The target is the flagellar assembly factor FliW from Bacillales.

Target sequence: MNLQTKFHGEVEINEERVIHFNTGIPGFIDEKKFCILPIEETPLFVLQSVKSAETAFILTEPFSFFTDYEFDLPEEVTETLSISSDKDVAVFAILTVQEPFEKTTANLQAPVVINQKEKQGKQVILNGTSYTTKHPLITKEGK

Starting nanobody, numbered sequentially along the chain: QVQLQESGGGLVQAGGSLRLSCAASGNLLRVGTMGWYRQAPGKEREFVAAIDPFGYTNYADSVKGRFTISRDNAKNTVYLQMNSLKPEDTAVYYCASFFGAYWGQGTQVTVSS

Modelled complex:
Amino acid sequence: MNLQTKFHGEVEINEERVIHFNTGIPGFIDEKKFCILPIEETPLFVLQSVKSAETAFILTEPFSFFTDYEFDLPEEVTETLSISSDKDVAVFAILTVQEPFEKTTANLQAPVVINQKEKQGKQVILNGTSYTTKHPLITKEGK
Amino acid sequence: QVQLQESGGGLVQAGGSLRLSCAASGNLLRVGTMGWYRQAPGKEREFVAAIDPFGYTNYADSVKGRFTISRDNAKNTVYLQMNSLKPEDTAVYYCASFFGAYWGQGTQVTVSS
């Protein structure tokens, strides 16, 4: 299928790469279909709405920047996403990109969790942790 | 905790092939982008190849067209198919996750002329 995107122009994607967010994303509840597009030569990705080219979120794999990042998935999320094994799960954090990039923050309180096998995703709000929505991505030089 | 275990290294003649495997275990929520790095004696560790959770791949220029990275998410295993091996490919090959946040112990690849 041909997809209009915010950062990659028009791209051709396999429909099997479409990820279903059955409840949308907070603030975008009518956006139910997304795909993830890599940003070459970076640890960054774009979560791109299939329906709306202007709806896109910059993601990273949070474990690349926050090696101690850890959480348990709530049972409700495990059931909603049909997760039967941790090996089917991919975890991303939405970035708030800043100028300069060193001021960019990651939302560690609400990761985007994807069942790669069933192609279902959800932005999950973590309760009972000290994580916030604005963790600095870069705290030291050399990353 | 994520543990990475490499296997498949060994001695091979120039022009030959090897397939390396890396199995991930432990907290599998932390298994994402996987890759291979190598370190020859007296040299710094260098990037070889990476594959993200959705199958997108990147390669170092020195291995493009000869090496192929793939993954089997059901087995949490990443593979490096190495074809047309050269003596300069001789190194310890390390599996890594998240661009080097976690490392395996390494497996030796020796290519004889």

All structures and binding effects here are computed predictions, and none was measured.

## Round 1: positions 33 and 54

Suppose the nanobody carries T33→H and F54→D. Does it become a poorer binder?

Yes, a poorer one is predicted. T33 in CDR1 hydrogen-bonds to the target's E61, while F54 in CDR2 packs against the target's I19, I36, F92 and I114. The variant has no reliable pose. Putting a charge in that greasy patch is probably costly, but either mutation could be responsible.

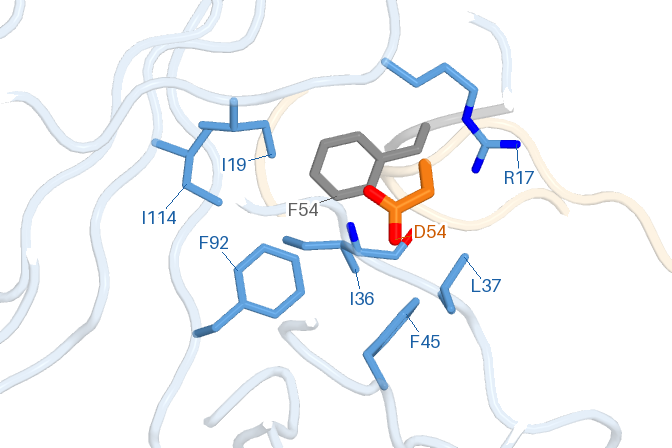
F54→D overlaid on the earlier pose near target I19, I36, F92 and I114, with the old side chain gray, the new one orange and target residues blue. These views use one predicted model apiece and draw its polar contacts as dashes; the text follows the consensus of the predictions, so the two can differ.

## Round 2: position 56

Is Y56→R something I'd regret ordering?

Probably, since predicted binding gets worse. The CDR2 tyrosine rests on the target's P38, and with arginine the complex cannot be modelled with confidence. Aromatic rings pair well with proline, and a flexible, charged chain may be a poor substitute.

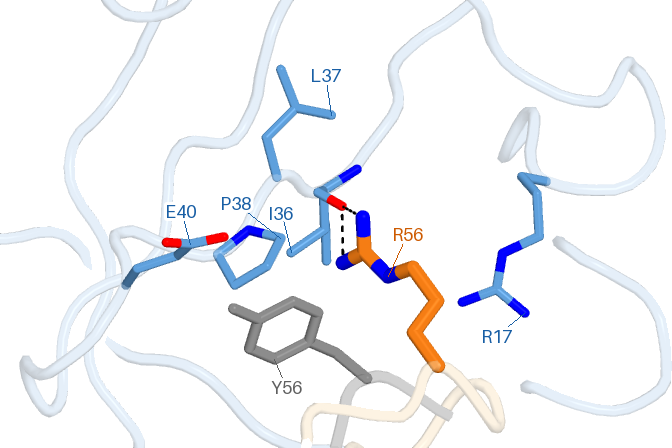
Y56→R beside target R17, L37 and P38.

## Round 3: position 54

What does F54→R do to complex formation?

Complex formation is predicted to be disfavoured. The ring that lies against the target's I19, I36, F92 and I114 is gone, and no dependable pose emerges. This mutation stands alone, so position 54 matters in its own right, presumably because the patch suits a nonpolar partner.

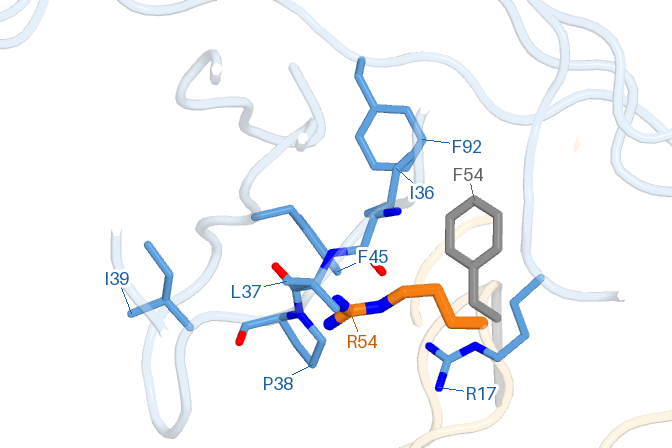
F54→R overlaid on the earlier pose near target I36, F45 and F92.

## Round 4: positions 30 and 32

What's the predicted effect of R30→D with G32→F?

Negative. In CDR1, R30 packs on the target's F63 and hydrogen-bonds to the backbone of T67 and Y69, while G32 only grazes the target's E61. The variant's placement is uncertain. Aspartate lacks arginine's reach and hydrogen-bond donors, and phenylalanine may crowd the loop, but the effects cannot be separated.

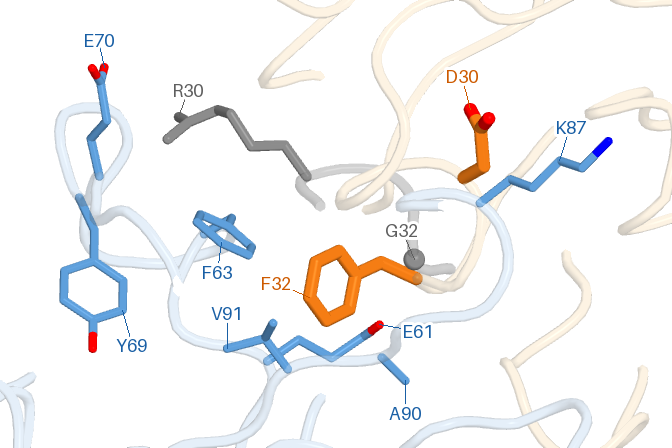
R30→D and G32→F overlaid on the earlier pose near target E61, F63 and Y69.

## Round 5: position 99

Suppose F99→S is present. Is the nanobody a poorer binder?

Yes, it is predicted to be. F99 in CDR3 packs against P43 in a target loop, and the serine variant finds no convincing pose. A small polar side chain probably leaves uncovered the surface that the ring buries.

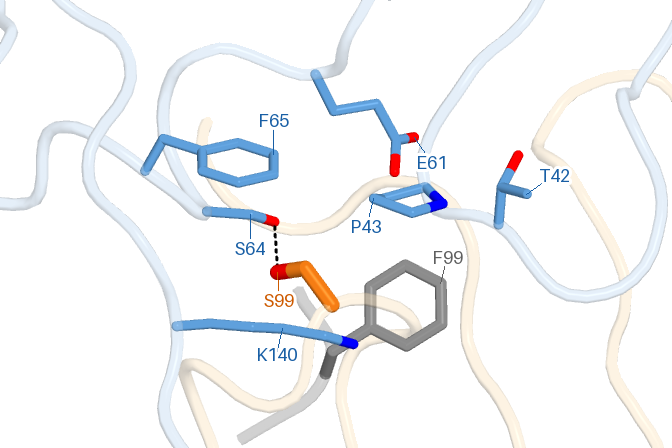
F99→S near target T42, P43 and S64.

## Round 6: positions 33 and 54

Would I regret ordering T33→I with F54→Q?

Probably, as binding is expected to weaken, and the modelled arrangement is unreliable. Isoleucine keeps threonine's branching but lacks a hydroxyl to offer the target's E61. Glutamine brings a polar amide to the hydrophobic patch around the target's I36 and F92. Either change could hurt.

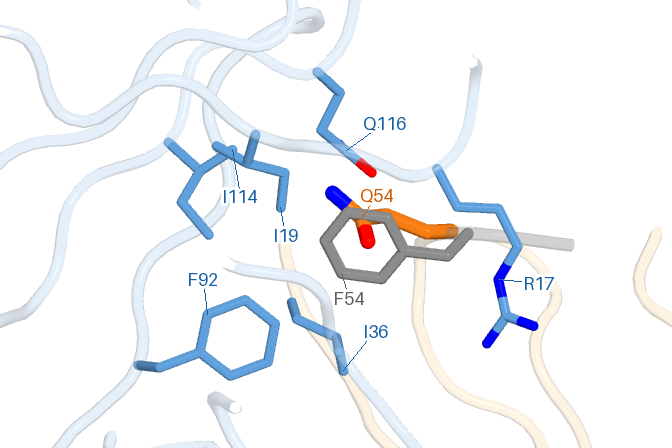
F54→Q among target I19, I36, F92 and I114.

## Round 7: position 33

How does T33→F affect complex formation?

The prediction is that it disfavours the complex. T33 bonds to the target's E61 through both backbone and side chain, whereas F33 yields no trustworthy pose. A bulky ring without a hydrogen-bonding group seems ill suited to that carboxylate. The starting design is still the running best.

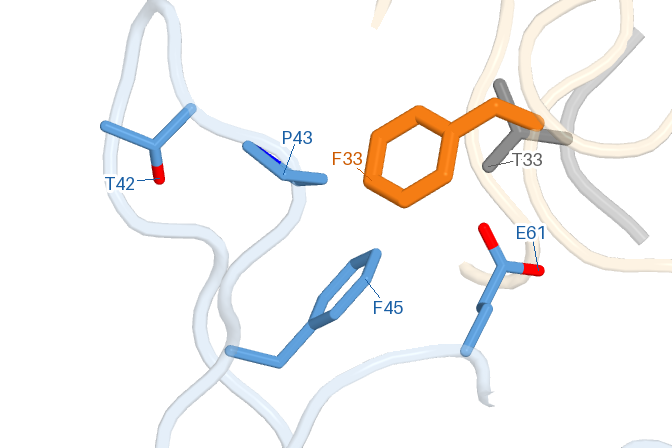
T33→F overlaid on the earlier pose near target P43, F45 and E61.

## Round 8: positions 28 and 29

What's the predicted effect of L28→P with L29→F?

Positive, and strongly so. Before, L28 in CDR1 brushes the target's D86 and K87, and L29 packs on D86 and V89. Afterwards, P28 and F29 each make only glancing contact with D86, but the nanobody's V31 gains packing against the target's D88 and V89.

The new side chains' own contacts don't explain the gain. Proline restricts the backbone, so the pair may reshape CDR1 and bring V31 into play, though neither can be credited alone. Both mutations enter the running best.

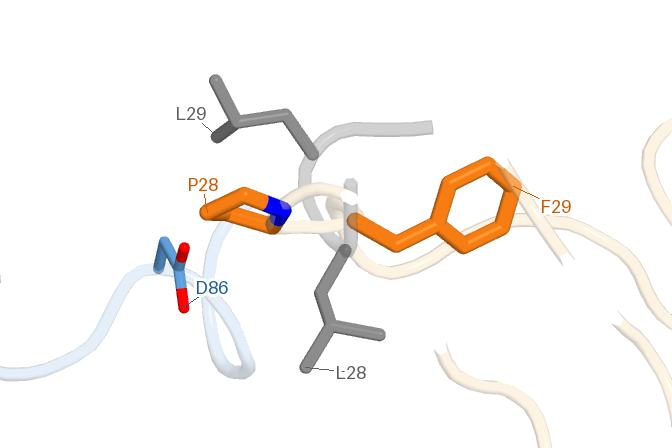
L28→P and L29→F near target D86, with the old binder overlaid on the new pose.

## Round 9: positions 32 and 58

Suppose G32→L and N58→G are added. Does the nanobody become a poorer binder?

Yes, a far poorer one in the prediction. G32 lightly touches the target's E61, N58 in CDR2 has no consistent target contact, and the variant lacks a credible pose. Position 32 may have little room for a side chain, which would fit round 4, but glycine at 58 could also loosen the nanobody's structure.

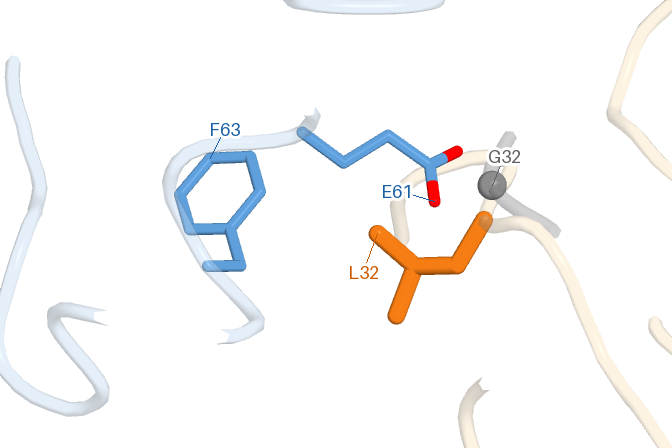
G32→L beside target E61 and F63.

## Round 10: position 53

Is P53→I a mutation I'd regret ordering?

No, it improves predicted binding. In CDR2, proline packs on the target's A90, whereas isoleucine packs on F92. The nanobody's F29 gains contact with the target's K87, and R30 recovers its hydrogen bonds to the backbone of target T67 and Y69. In exchange, the nanobody's V31 loses its packing on target D88 and its backbone bond to V89, and F54 leaves target I114.

A larger aliphatic side chain plausibly suits the aromatic F92, and removing proline may also let the loop settle differently. I53 joins the running best.

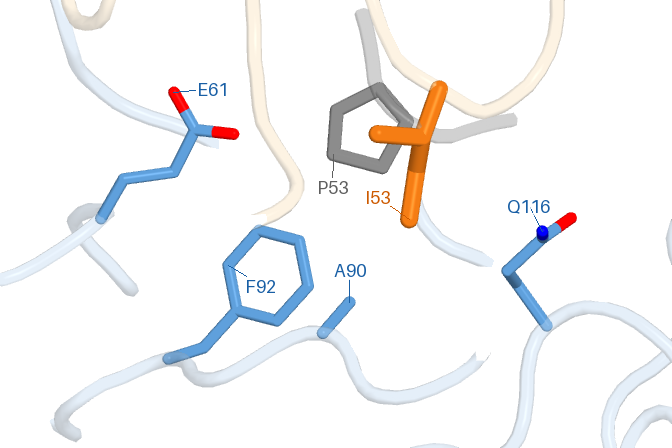
P53→I near target A90 and F92.

## Round 11: positions 98 and 99

What happens to complex formation with F98→W and F99→S?

It is predicted to be strongly disfavoured. In the running best, F98 in CDR3 packs on the target's E61, F63 and S64, with a backbone hydrogen bond to S64, while F99 covers the target's P43 and F45. No pose of the variant is dependable. S99 already does harm alone in round 5, so this says little about tryptophan.

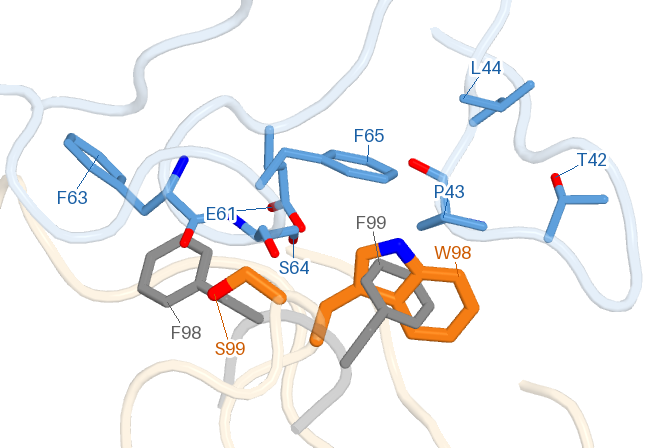
F98→W and F99→S overlaid on the earlier pose near target P43, E61, F63 and S64.

## Round 12: positions 55 and 98

What's the computed effect of G55→F with F98→N?

Negative, by a wide margin. Position 55 in CDR2 trades a faint contact with the target's R17 for one with Q116. N98 keeps the contacts with target S64 and hydrogen-bonds to E61, but no longer packs on E61 or F63. CDR1 contacts rearrange, and the nanobody's I53 loses target F92. The new hydrogen bond may not repay the lost aromatic packing, although F55 could share the blame.

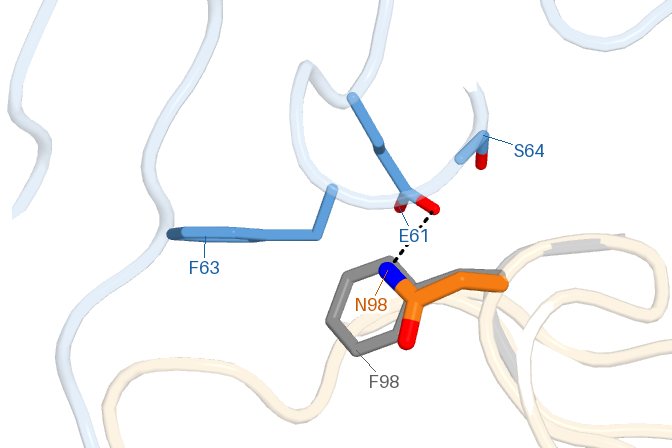
F98→N beside target E61, F63 and S64.

## Round 13: position 98

Suppose F98→R is the only change. Is the nanobody a poorer binder?

Yes, it is predicted to be much poorer. Arginine gives up the ring's contacts with the target's E61, F63 and S64 and merely skims E41. The nanobody's P28 gains target D86 and K87 and F29 moves onto F63, but F29 and V31 lose K87, and I53 loses F92. The phenylalanine appears to help seat the whole interface, and nearby acidic residues do not rescue a positive charge.

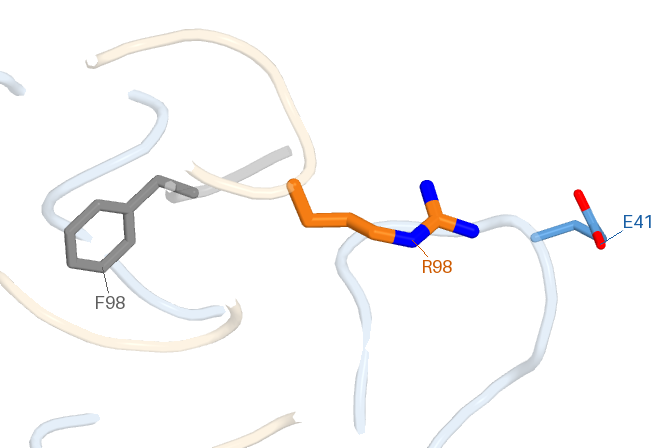
F98→R near target E41, with the old binder overlaid on the new pose.

## Round 14: position 33

Would I regret ordering T33→N?

Probably, because predicted binding gets much worse. Threonine's hydrogen bonds to the target's E61 give way to a complex with no well-defined pose. Asparagine can donate hydrogen bonds too, so polarity alone seems insufficient. Together with the histidine, isoleucine and phenylalanine variants, this suggests a need for threonine's particular size and hydroxyl position.

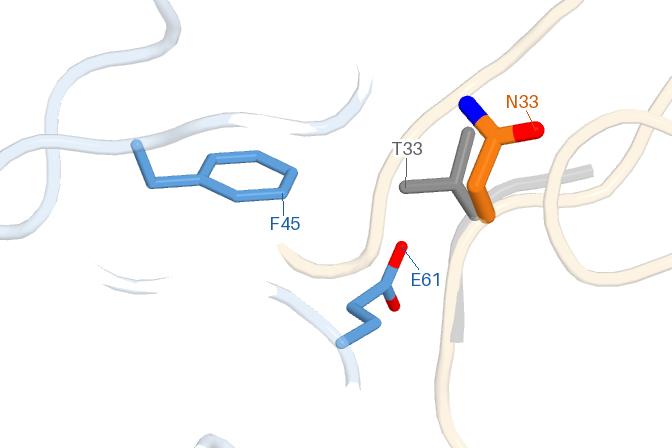
T33→N beside target F45 and E61.

## Round 15: position 52

How does complex formation respond to D52→N?

It is predicted to be heavily disfavoured. Both side chains pack from CDR2 onto the target's F45, so the local contact doesn't explain the drop. Elsewhere, the nanobody's I53 loses target F92, F29 moves from target K87 to L73 and V89, and P28 gains target D86. The carboxylate may help hold CDR2 in shape in a way the amide cannot.

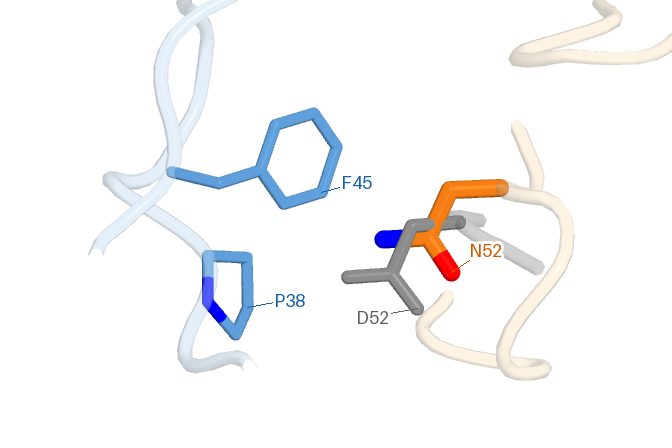
D52→N beside target P38 and F45.

## Round 16: position 29

What's the predicted effect of F29→I?

Negative. F29 packs on the target's D86 and K87, whereas I29 packs on V91, and the nanobody's P28 picks up D86. Isoleucine finds a hydrophobic partner, but the broad ring may position CDR1 better against this helical stretch. The running best keeps F29.

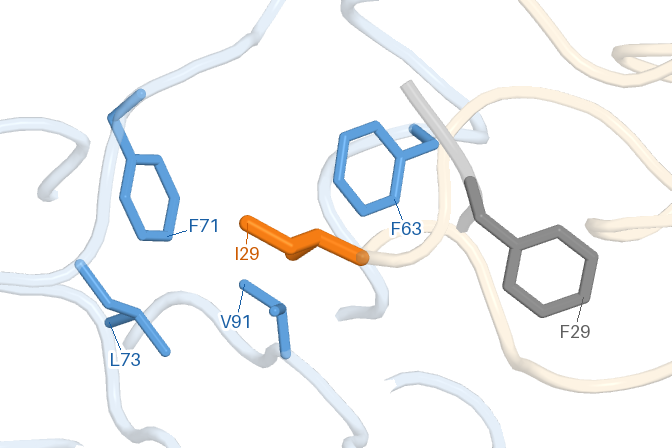
F29→I near target F63, L73 and V91, with the old binder overlaid on the new pose.

## The resulting design

The best design overall comes from round 10 and carries L28→P, L29→F and P53→I. It is predicted to bind far better than the start, with moderate confidence in the modelled interface.

Final sequence: QVQLQESGGGLVQAGGSLRLSCAASGNPFRVGTMGWYRQAPGKEREFVAAIDIFGYTNYADSVKGRFTISRDNAKNTVYLQMNSLKPEDTAVYYCASFFGAYWGQGTQVTVSS

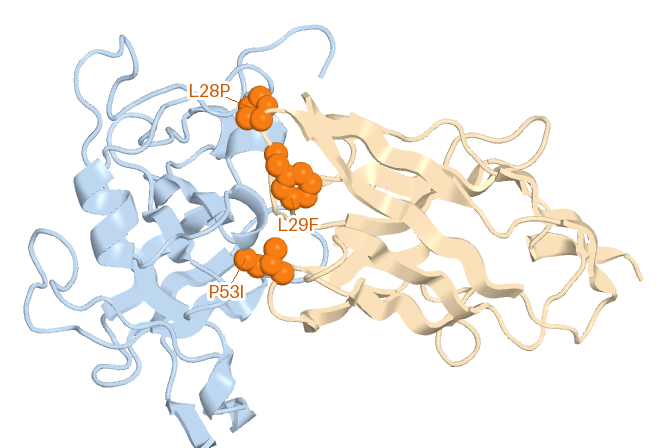
The whole final complex, with the target pale blue, the nanobody pale orange and side chains that differ from the start as orange spheres.

## What FliW wants from a binder

The predictions favour nonpolar and aromatic packing from CDR2 and CDR3. The nanobody's I53 meets target F92, F54 covers target I19, I36 and F92, and Y56 lies on target R17, L37 and P38. F98 sits against target E61, F63 and S64, and F99 against target P43 and F45.

In CDR1, they favour P28 together with F29, with F29 and V31 packing around the target's D86, K87 and V89. The preferred polar residues are specific: threonine at 33 for the target's E61, and aspartate at 52 beside the target's F45. R30, which bonds to the backbone of target T67 and Y69, and the compact G32 also look worth keeping, though each is changed only alongside another mutation.

The predictions argue against replacing the interface's aromatic rings with charged or small polar side chains. They also caution against treating swaps such as T33→N and D52→N as harmless, since both bring large computed losses.